Q: What are the two proteins here?

A: The target is a peptidylprolyl isomerase, an enzyme that helps the peptide bond before a proline switch between its cis and trans forms.
Target sequence: MATELKKEIIKEGNKTDKPQNGDTVTMEYTGWLFEEGEEKNRGKQFDSSVGRGDFETKIGVGRVIQGWDQGVPTMTLGERAVLTIPGKMAYGDRGFPGLIPPNATLIFEVELKGINNKRA
The binder is a nanobody, a single antibody domain that meets its target largely through three loops, CDR1, CDR2 and CDR3.
Starting binder sequence: QVQLVESGGGLVQAGGSLRLSCAASGFTIGYSNSYWYRQAPGKEREWVAAIMGIGGPTRYADSVKGRFTISRDNAKNTVYLQMNSLKPEDTAVYYCNVLANEDGKTTVDYWGQGTQVTVSA

A model of the two together, with the target as the first chain:
Amino acid sequence: MATELKKEIIKEGNKTDKPQNGDTVTMEYTGWLFEEGEEKNRGKQFDSSVGRGDFETKIGVGRVIQGWDQGVPTMTLGERAVLTIPGKMAYGDRGFPGLIPPNATLIFEVELKGINNKRA
Amino acid sequence: QVQLVESGGGLVQAGGSLRLSCAASGFTIGYSNSYWYRQAPGKEREWVAAIMGIGGPTRYADSVKGRFTISRDNAKNTVYLQMNSLKPEDTAVYYCNVLANEDGKTTVDYWGQGTQVTVSA
């Protein structure tokens, strides 16, 4: 299990525009359980925006899990990254019945498509 | 200040339907995991339904699967529980619970006061 948030960039953004706390971000994402030994350490997929349209949220203000609130502000506009999020920064001891075990590490592949009115 | 307030409970005959609402004030539910629990007289509180995260995957206790539906309306800052085909054994106080990330660092467990559902034979 991971003990800290890790980010791996798979597509560089513009390297200049980063979200500030309270900005509205527009994201594409897919989330899996971390499972060492699986392809790219990706176990069961538990959620995705693909096919439903891009996701918008204020960032850094507690509307999403801690791993997103801390990880997404490090991204630049247009960046695609893999966030490895320890359970304590995600769904913690409770997990989510039948889908996310207690204290599960999660992997999100995320793309930052917009910051407020700016678009990649 | 910060509250979750359940409504929509009442007395209903077996086979009937009720829709419970859980409205948040003083904080935004957002994409926080949200849950319904219930507690019948003389019994421990039990989990009933949950809705997770952004995509809204749902899960249900076996005793209510196929009859109850949890949903969320972020524009109204409200979580719902649609209860169909109600049985006398569904009689309980129903509680809304939201596991919020209050400031990007702290998980806080918010609970409502509960709403009574009584299903008569």
Residues are numbered in order along each chain, not by an antibody scheme. Nothing here is measured: the structures are computed, and the effect of each change is inferred from how a structure prediction model rates the interface.

Q: What does the binding site look like?

A: It mixes greasy and charged surfaces. The target offers the aromatic residues Tyr29, Phe46, Phe55, Trp68, Tyr91 and Phe96, with Arg63, Arg94, Asp47, Gln66 and Asp69 among them. In the starting model, the binder's Ile54 in CDR2 sits against Tyr29, Phe55 and Trp68, while Tyr31 in CDR1 packs on Phe55 and pairs backbone to backbone with Arg63. In CDR3, Asp109 forms a salt bridge with Arg94, and Asn101 hydrogen-bonds to Asp69 and to the backbone of Val64.

Q: Is binding to the target enhanced by the Tyr31Trp + Ile54Leu + Gly104Lys candidate?

A: No, it is predicted to be diminished, so the start remains the best design so far. Tyr31 and Ile54 have the contacts just described, and Gly104, in CDR3, lies close to the target's Gly62, Gln66, Asp69 and Gln70 with little real contact. The model places none of the new side chains confidently. One inference is that the long lysine crowds a spot where glycine leaves room, but the three substitutions can't be separated.

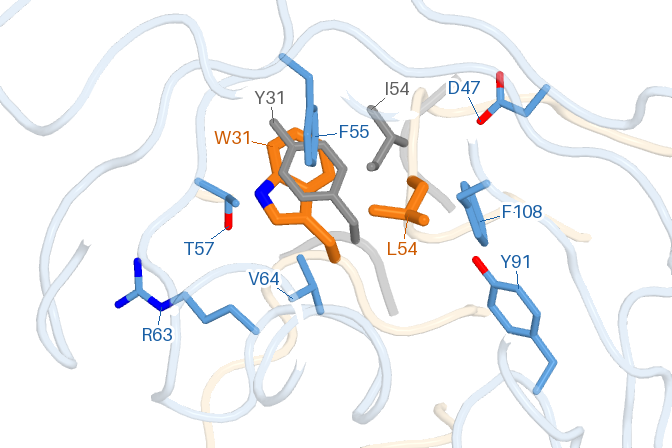
Close-up of Ile54Leu and Tyr31Trp, old side chains gray and new ones orange, with target residues in blue including Asp47, Phe55, Arg63 and Tyr91. Throughout, dashed lines are the polar contacts of just the one model drawn; the discussion ignores those that don't recur across predictions.

Q: I'm planning to introduce Thr28Ser + Tyr31Glu + Gly104His into the starting design. What happens to binding?

A: Binding is predicted to decrease by a large margin, and the start stays in place. Thr28 packs on the target's Arg63, next to where Tyr31 pairs with the same residue. None of the three replacements gets a dependable position, so their new contacts can't be read. Histidine's ring is far bulkier than glycine, which may again be a problem at 104, though the blame could lie with any of the three.

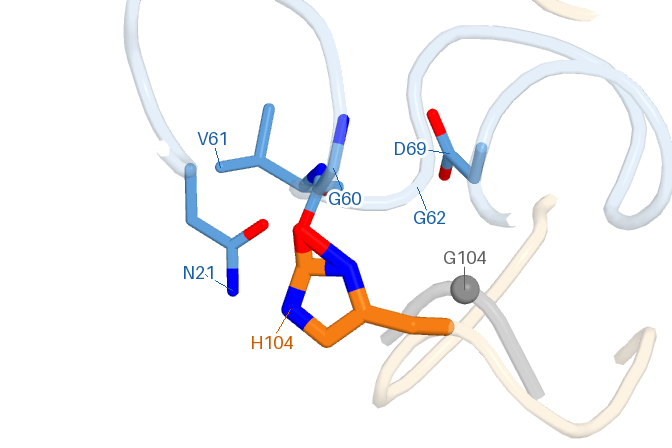
Close-up of Gly104His, with the target's Gly60, Val61, Gly62 and Asp69 among the residues drawn.

Q: With respect to the target, does the Tyr35Phe + Gly104Ser candidate bind more tightly than the best design so far, still the start?

A: No; binding is predicted to be weaker, and the start is kept. Tyr35, in CDR1, packs on the target's Arg94, and phenylalanine differs from it only by lacking the hydroxyl. Serine is a small addition at 104. Neither new side chain is modelled with confidence, so the contacts don't show which substitution costs more, or why.

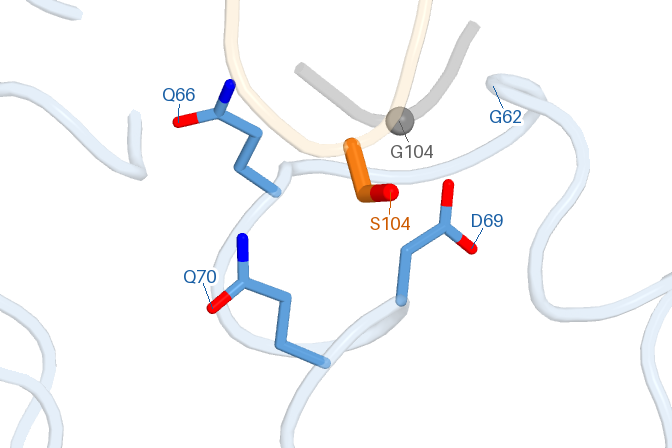
Close-up of Gly104Ser beside the target's Gly62, Gln66, Asp69 and Gln70.

Q: I'm worried Tyr31Trp + Gly104Leu might wreck binding to the target. Should I be?

A: Yes, binding is predicted to worsen, and the start still leads. Tyr31 already has an aromatic partner in the target's Phe55, and tryptophan is a larger aromatic. The model settles on no clear position for it or for Leu104. A plausible inference is that both spots lack room for the extra bulk, but the pair is only tested together.

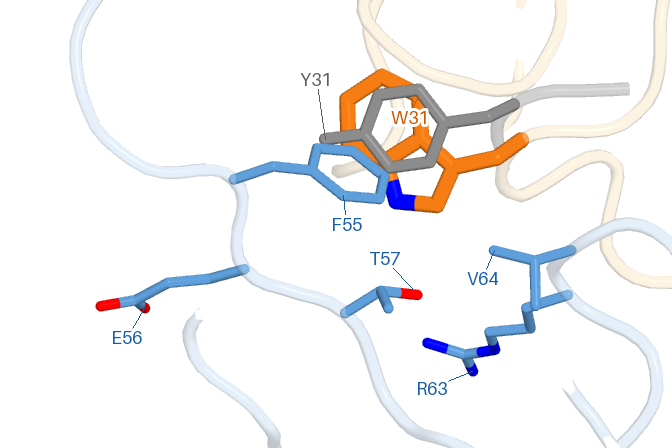
Close-up of Tyr31Trp, with the target's Phe55, Thr57, Arg63 and Val64 among the residues drawn.

Q: Is binding enhanced by the Tyr35Ala + Thr106Tyr candidate, again built on the start?

A: No, it is predicted to be essentially unaltered, so the start is not replaced. Ala35 loses the packing on the target's Arg94. Thr106, in CDR3, hardly meets Gln66, whereas Tyr106 packs on Ile65 and Gln66 and hydrogen-bonds to Asp69. Meanwhile the binder's Asn101 loses its own bond to Asp69, and Lys105 loses its backbone bond to Gln66. The likely reading is a trade: new contacts roughly pay for lost ones.

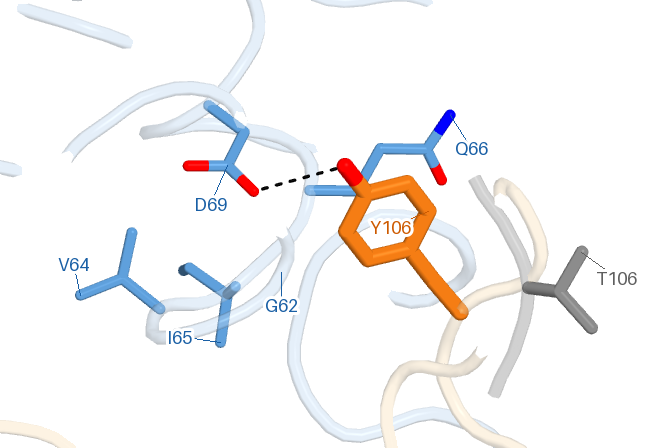
Close-up of Thr106Tyr, with the target's Ile65, Gln66 and Asp69 among the residues drawn.

Q: I'm planning to introduce Asn33Pro + Gly55Arg + Pro57Ser into the start. What happens to binding?

A: Binding is predicted to increase, and this candidate becomes the best design so far. Pro33, in CDR1, keeps the packing on the target's Tyr91 but gives up Phe96. In CDR2, Ser57 now packs on Phe96, where Pro57 had only grazed it. Gly55 made a backbone hydrogen bond to Asp47; Arg55 instead lays its side chain against Asp47 and Arg52. Attraction to the acidic Asp47 may help, although Arg52 is a like charge close by. Which of the three substitutions matters most is unknown.

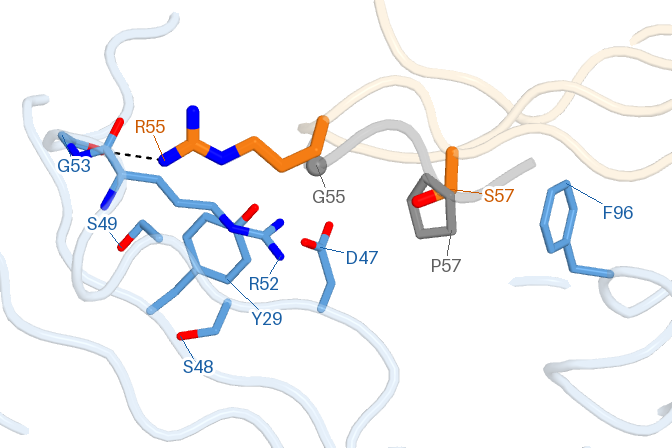
Close-up of Gly55Arg and Pro57Ser, with the target's Asp47, Ser49, Arg52 and Phe96 among the residues drawn.

Q: With those three substitutions carried forward, does adding Leu99Ser + Gly104His make the binder bind the target more tightly?

A: No, binding is predicted to be much weaker, and the best design so far is unchanged. Leu99, in CDR3, packs on the target's Tyr91. Serine is small and polar, so it probably offers that aromatic ring less to pack against. His104 is the other suspect, and neither new side chain has a reliable modelled position.

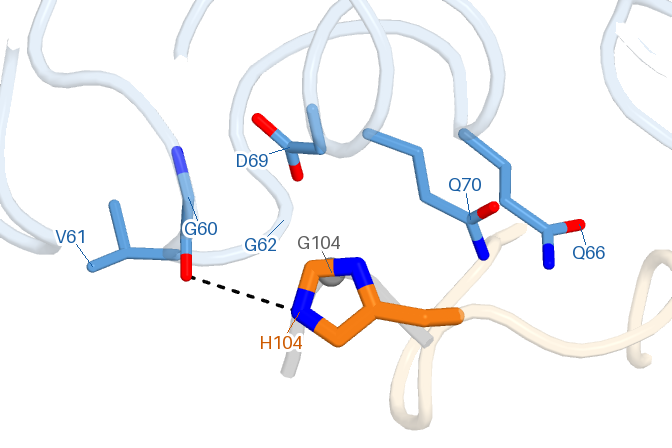
Close-up of Gly104His, with the target's Gly60, Gly62, Gln66 and Asp69 among the residues drawn.

Q: I'm worried Tyr31Asn + Ala50Gly might wreck binding. Should I be?

A: No, the pair is predicted to enhance it by a large margin, and both substitutions are carried forward. Tyr31 loses its packing on the target's Phe55, but Asn31 keeps the backbone pairing with Arg63 and adds a hydrogen bond from its side chain to Arg63's backbone. Gly50, in CDR2, only skims Phe96, where Ala50 had packed. Elsewhere, the binder's Tyr35 now packs on Phe96 and Met52 on Phe46. The extra polar bond at 31 is a reasonable part of the explanation, but the share due to Gly50 is not isolated.

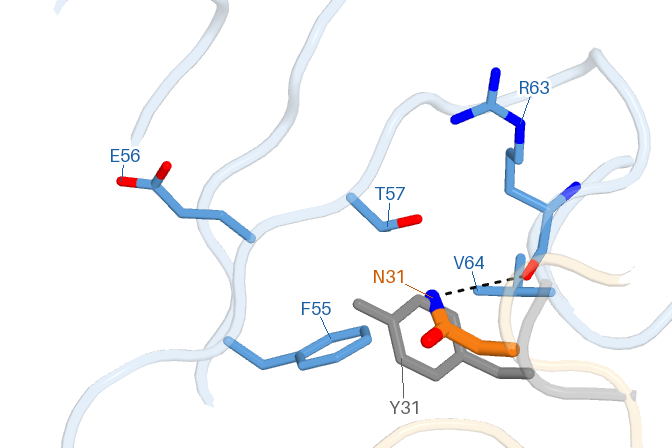
Close-up of Tyr31Asn, with the target's Phe55, Thr57, Arg63 and Val64 among the residues drawn.

Q: Is binding enhanced by adding Ile29Leu + Leu99Ile to that design?

A: Yes, it is predicted to be enhanced, and this becomes the best design so far. Residue 29, in CDR1, has no steady contact with the target before or after. Ile99 keeps the packing on Tyr91 and also packs on Arg94, as the binder's Asn97 now does. Isoleucine is as greasy as leucine but differently shaped, which may suit this spot better; an indirect effect from Leu29 can't be excluded.

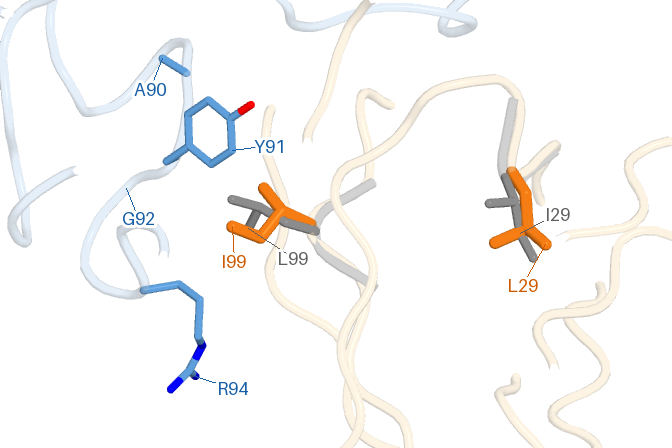
Close-up of Leu99Ile and Ile29Leu, with the target's Ala90, Tyr91, Gly92 and Arg94 drawn.

Q: I'm now planning Gly30Ala + Arg55Trp + Asp109Glu. What happens to binding?

A: Binding is predicted to decrease sharply, and the best design so far stands. Gly30, in CDR1, lies near the target's Arg63 with little contact; Arg55 packs on Arg52; Asp109 holds the salt bridge with Arg94. Glutamate keeps the negative charge but is longer, so it may not fit the same bridge. The model commits to no position for any of the three, so that remains a guess.

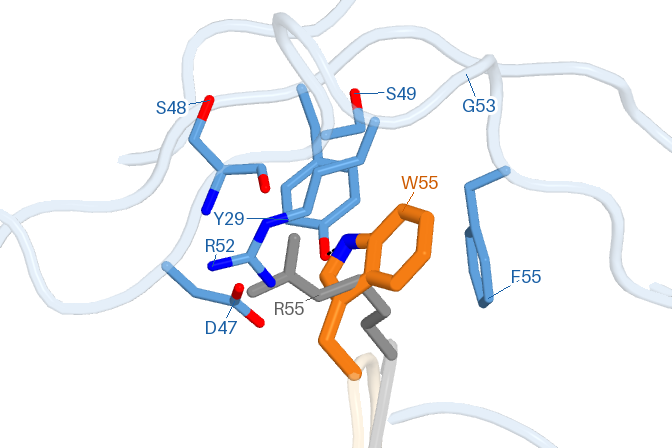
Close-up of Arg55Trp, with the target's Asp47, Ser49, Arg52 and Phe55 among the residues drawn.

Q: Does the Ile54Ser + Ile99Tyr + Gly104Val candidate bind the target more tightly than the best design so far?

A: No; binding is predicted to be far weaker, and nothing is carried forward. Ile54 now packs on four target residues, Tyr29, Phe55, Val64 and Trp68. Serine is smaller and polar, so it likely fills that greasy pocket poorly. Tyr99 and Val104 are also bulkier than what they replace, and with no confident placement for any of them, the loss can't be divided up.

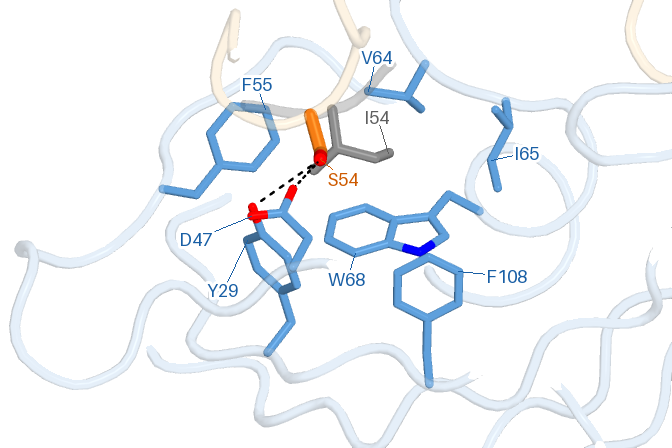
Close-up of Ile54Ser, with the target's Tyr29, Phe55, Val64 and Trp68 among the residues drawn.

Q: I'm worried about Gly50Leu + Arg55His. Should I be?

A: Yes, binding is predicted to worsen greatly, and the best design so far holds. Gly50 sits just beside the target's Phe96, and leucine adds a sizeable side chain there, so crowding is a fair inference. Arg55's packing on Arg52 is put at risk too, but neither new residue is clearly positioned.

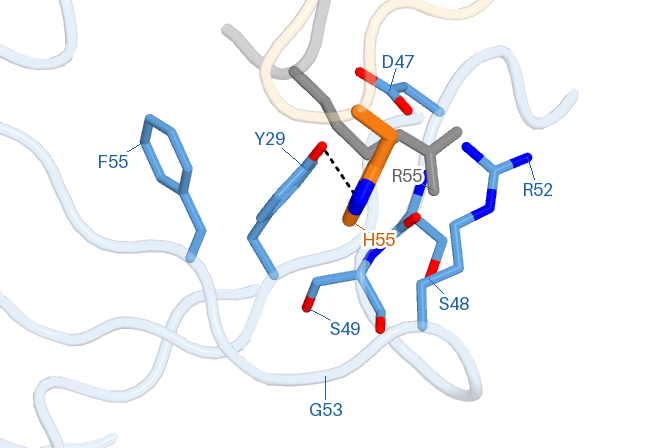
Close-up of Arg55His, with the target's Tyr29, Asp47, Ser49 and Arg52 among the residues drawn.

Q: Is binding enhanced by the Asn97Ser + Asp103Met candidate?

A: No, it is predicted to be diminished, and the best design so far is retained. Ser97, in CDR3, keeps the hydrogen bond to the target's Arg94 but loses the packing on it, as might be expected of a shorter side chain. Met103 has only faint contact with Asn21 and Gly60, no firmer than Asp103 had with its neighbors. Nearby, the binder's Thr107 gives up its hydrogen bonds to Gln66 and pairs with the backbone of Lys88 instead.

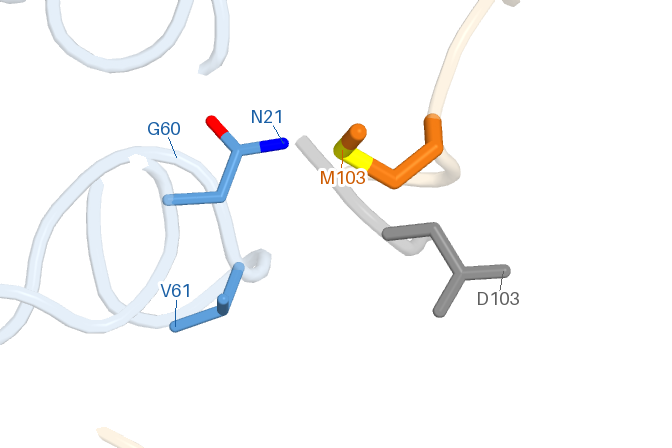
Close-up of Asp103Met beside the target's Asn21, Gly60 and Val61.

Q: I'm planning to introduce Ile54Asn + Thr107Val. What happens to binding?

A: Binding is predicted to decrease by a large margin, and the best design so far remains. Asn54 still packs on the target's Tyr29 and Phe55 and gains a backbone hydrogen bond to Asp47, but loses Val64 and Trp68. Val107 packs on Gln66, yet the hydrogen bonds Thr107 made to Gln66 and to the backbone of Lys88 are gone. Valine's side chain can't hydrogen-bond and asparagine is polar in a greasy pocket, so both may contribute.

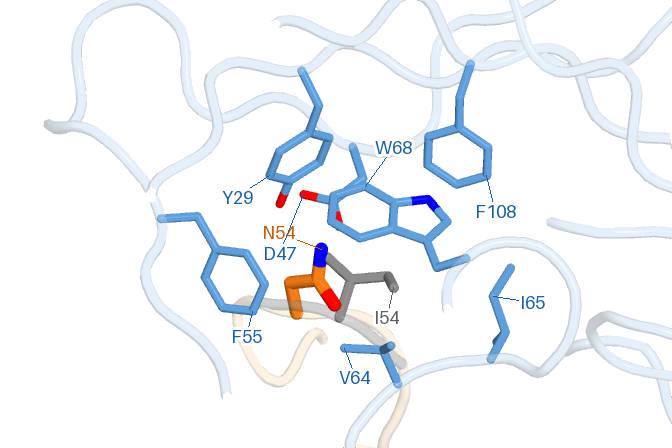
Close-up of Ile54Asn, with the target's Tyr29, Phe55, Val64 and Trp68 among the residues drawn.

Q: Does Asn31Tyr + Arg55His, which puts the original tyrosine back at 31, bind the target more tightly?

A: No, binding is predicted to be much weaker, and the best design so far is kept. Tyr31 recovers its packing on Phe55 and retains the backbone pairing with Arg63. His55 even gains hydrogen bonds to Tyr29, Asp47 and Arg52. Against that, the binder's Gly53 loses its backbone bond to Tyr91, and Asn97 its packing on Arg94. These contacts don't fully explain so large a drop; a longer list of contacts is not always a better interface.

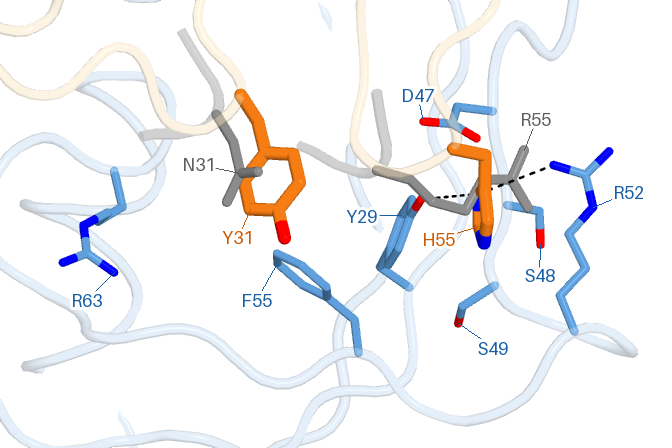
Close-up of Arg55His and Asn31Tyr, with the target's Asp47, Arg52, Phe55 and Arg63 among the residues drawn.

Q: I'm worried Ile51Val + Lys105Pro might wreck binding. Should I be?

A: Yes, binding is predicted to worsen by a large margin, and neither substitution is adopted. Ile51, in CDR2, only just reaches the target's Phe96, and valine is a mild change. Lys105, in CDR3, makes a backbone hydrogen bond to Gln66. Proline is rigid and may hold the loop in a shape that doesn't suit that bond, but neither new residue is confidently placed.

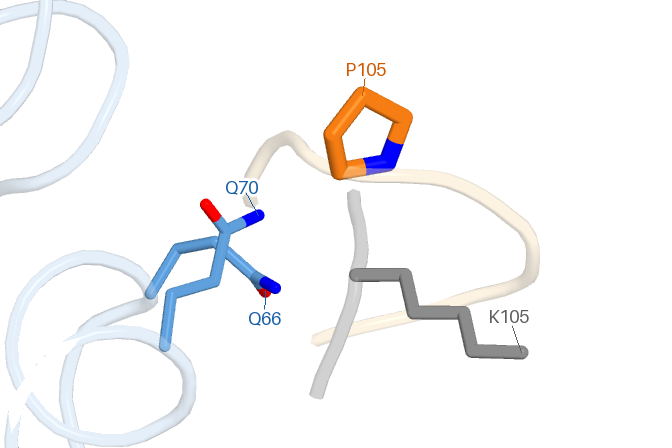
Close-up of Lys105Pro beside the target's Gln66 and Gln70.

Q: Which design is the overall best, then?

A: The one carrying Ile29Leu, Tyr31Asn, Asn33Pro, Ala50Gly, Gly55Arg, Pro57Ser and Leu99Ile. It is predicted to bind far better than the start, though whether it really binds is unknown.
Final binder sequence: QVQLVESGGGLVQAGGSLRLSCAASGFTLGNSPSYWYRQAPGKEREWVAGIMGIRGSTRYADSVKGRFTISRDNAKNTVYLQMNSLKPEDTAVYYCNVIANEDGKTTVDYWGQGTQVTVSA

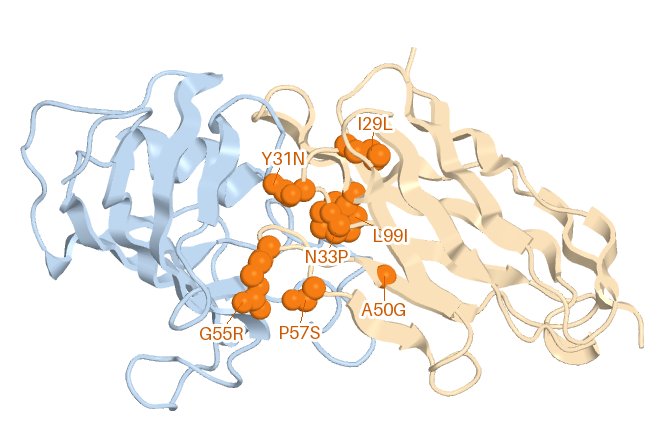
The whole final complex, target pale blue and binder pale orange, with the side chains that differ from the start shown as orange spheres.

Q: What does this target want from a binder?

A: The predictions favor a greasy, well-fitted residue at 54, against Tyr29, Phe55, Val64 and Trp68: isoleucine stays, while candidates with leucine, serine or asparagine all fall. At 99, beside Tyr91 and Arg94, they favor isoleucine, with serine and tyrosine both appearing in much weaker candidates.

At 31, they favor a short side chain that can hydrogen-bond to Arg63's backbone. Asparagine arrives with a large gain, while tryptophan, glutamate and a return to tyrosine all come with losses. Arginine at 55 arrives with a gain, and every candidate replacing it does much worse, though its contacts don't make clear why.

In CDR3, it looks wise to keep Asp109 for its salt bridge with Arg94, Asn97 for its contacts with the same arginine, Thr107 for its hydrogen bonds to Gln66 and Lys88, and Lys105's backbone bond to Gln66. Asn101, never changed here, bonds to Asp69 and Val64.

The main thing to avoid is bulk in tight places. Every candidate with a side chain added at Gly104 does worse, whether it is serine, valine, leucine, histidine or lysine, and leucine at 50 accompanies a large loss. Position 35 is less clear: phenylalanine comes with a loss, but alanine, paired with Thr106Tyr, leaves binding about level.

Since these substitutions were always tried in combination, each lesson is a lead to test singly, not a settled rule.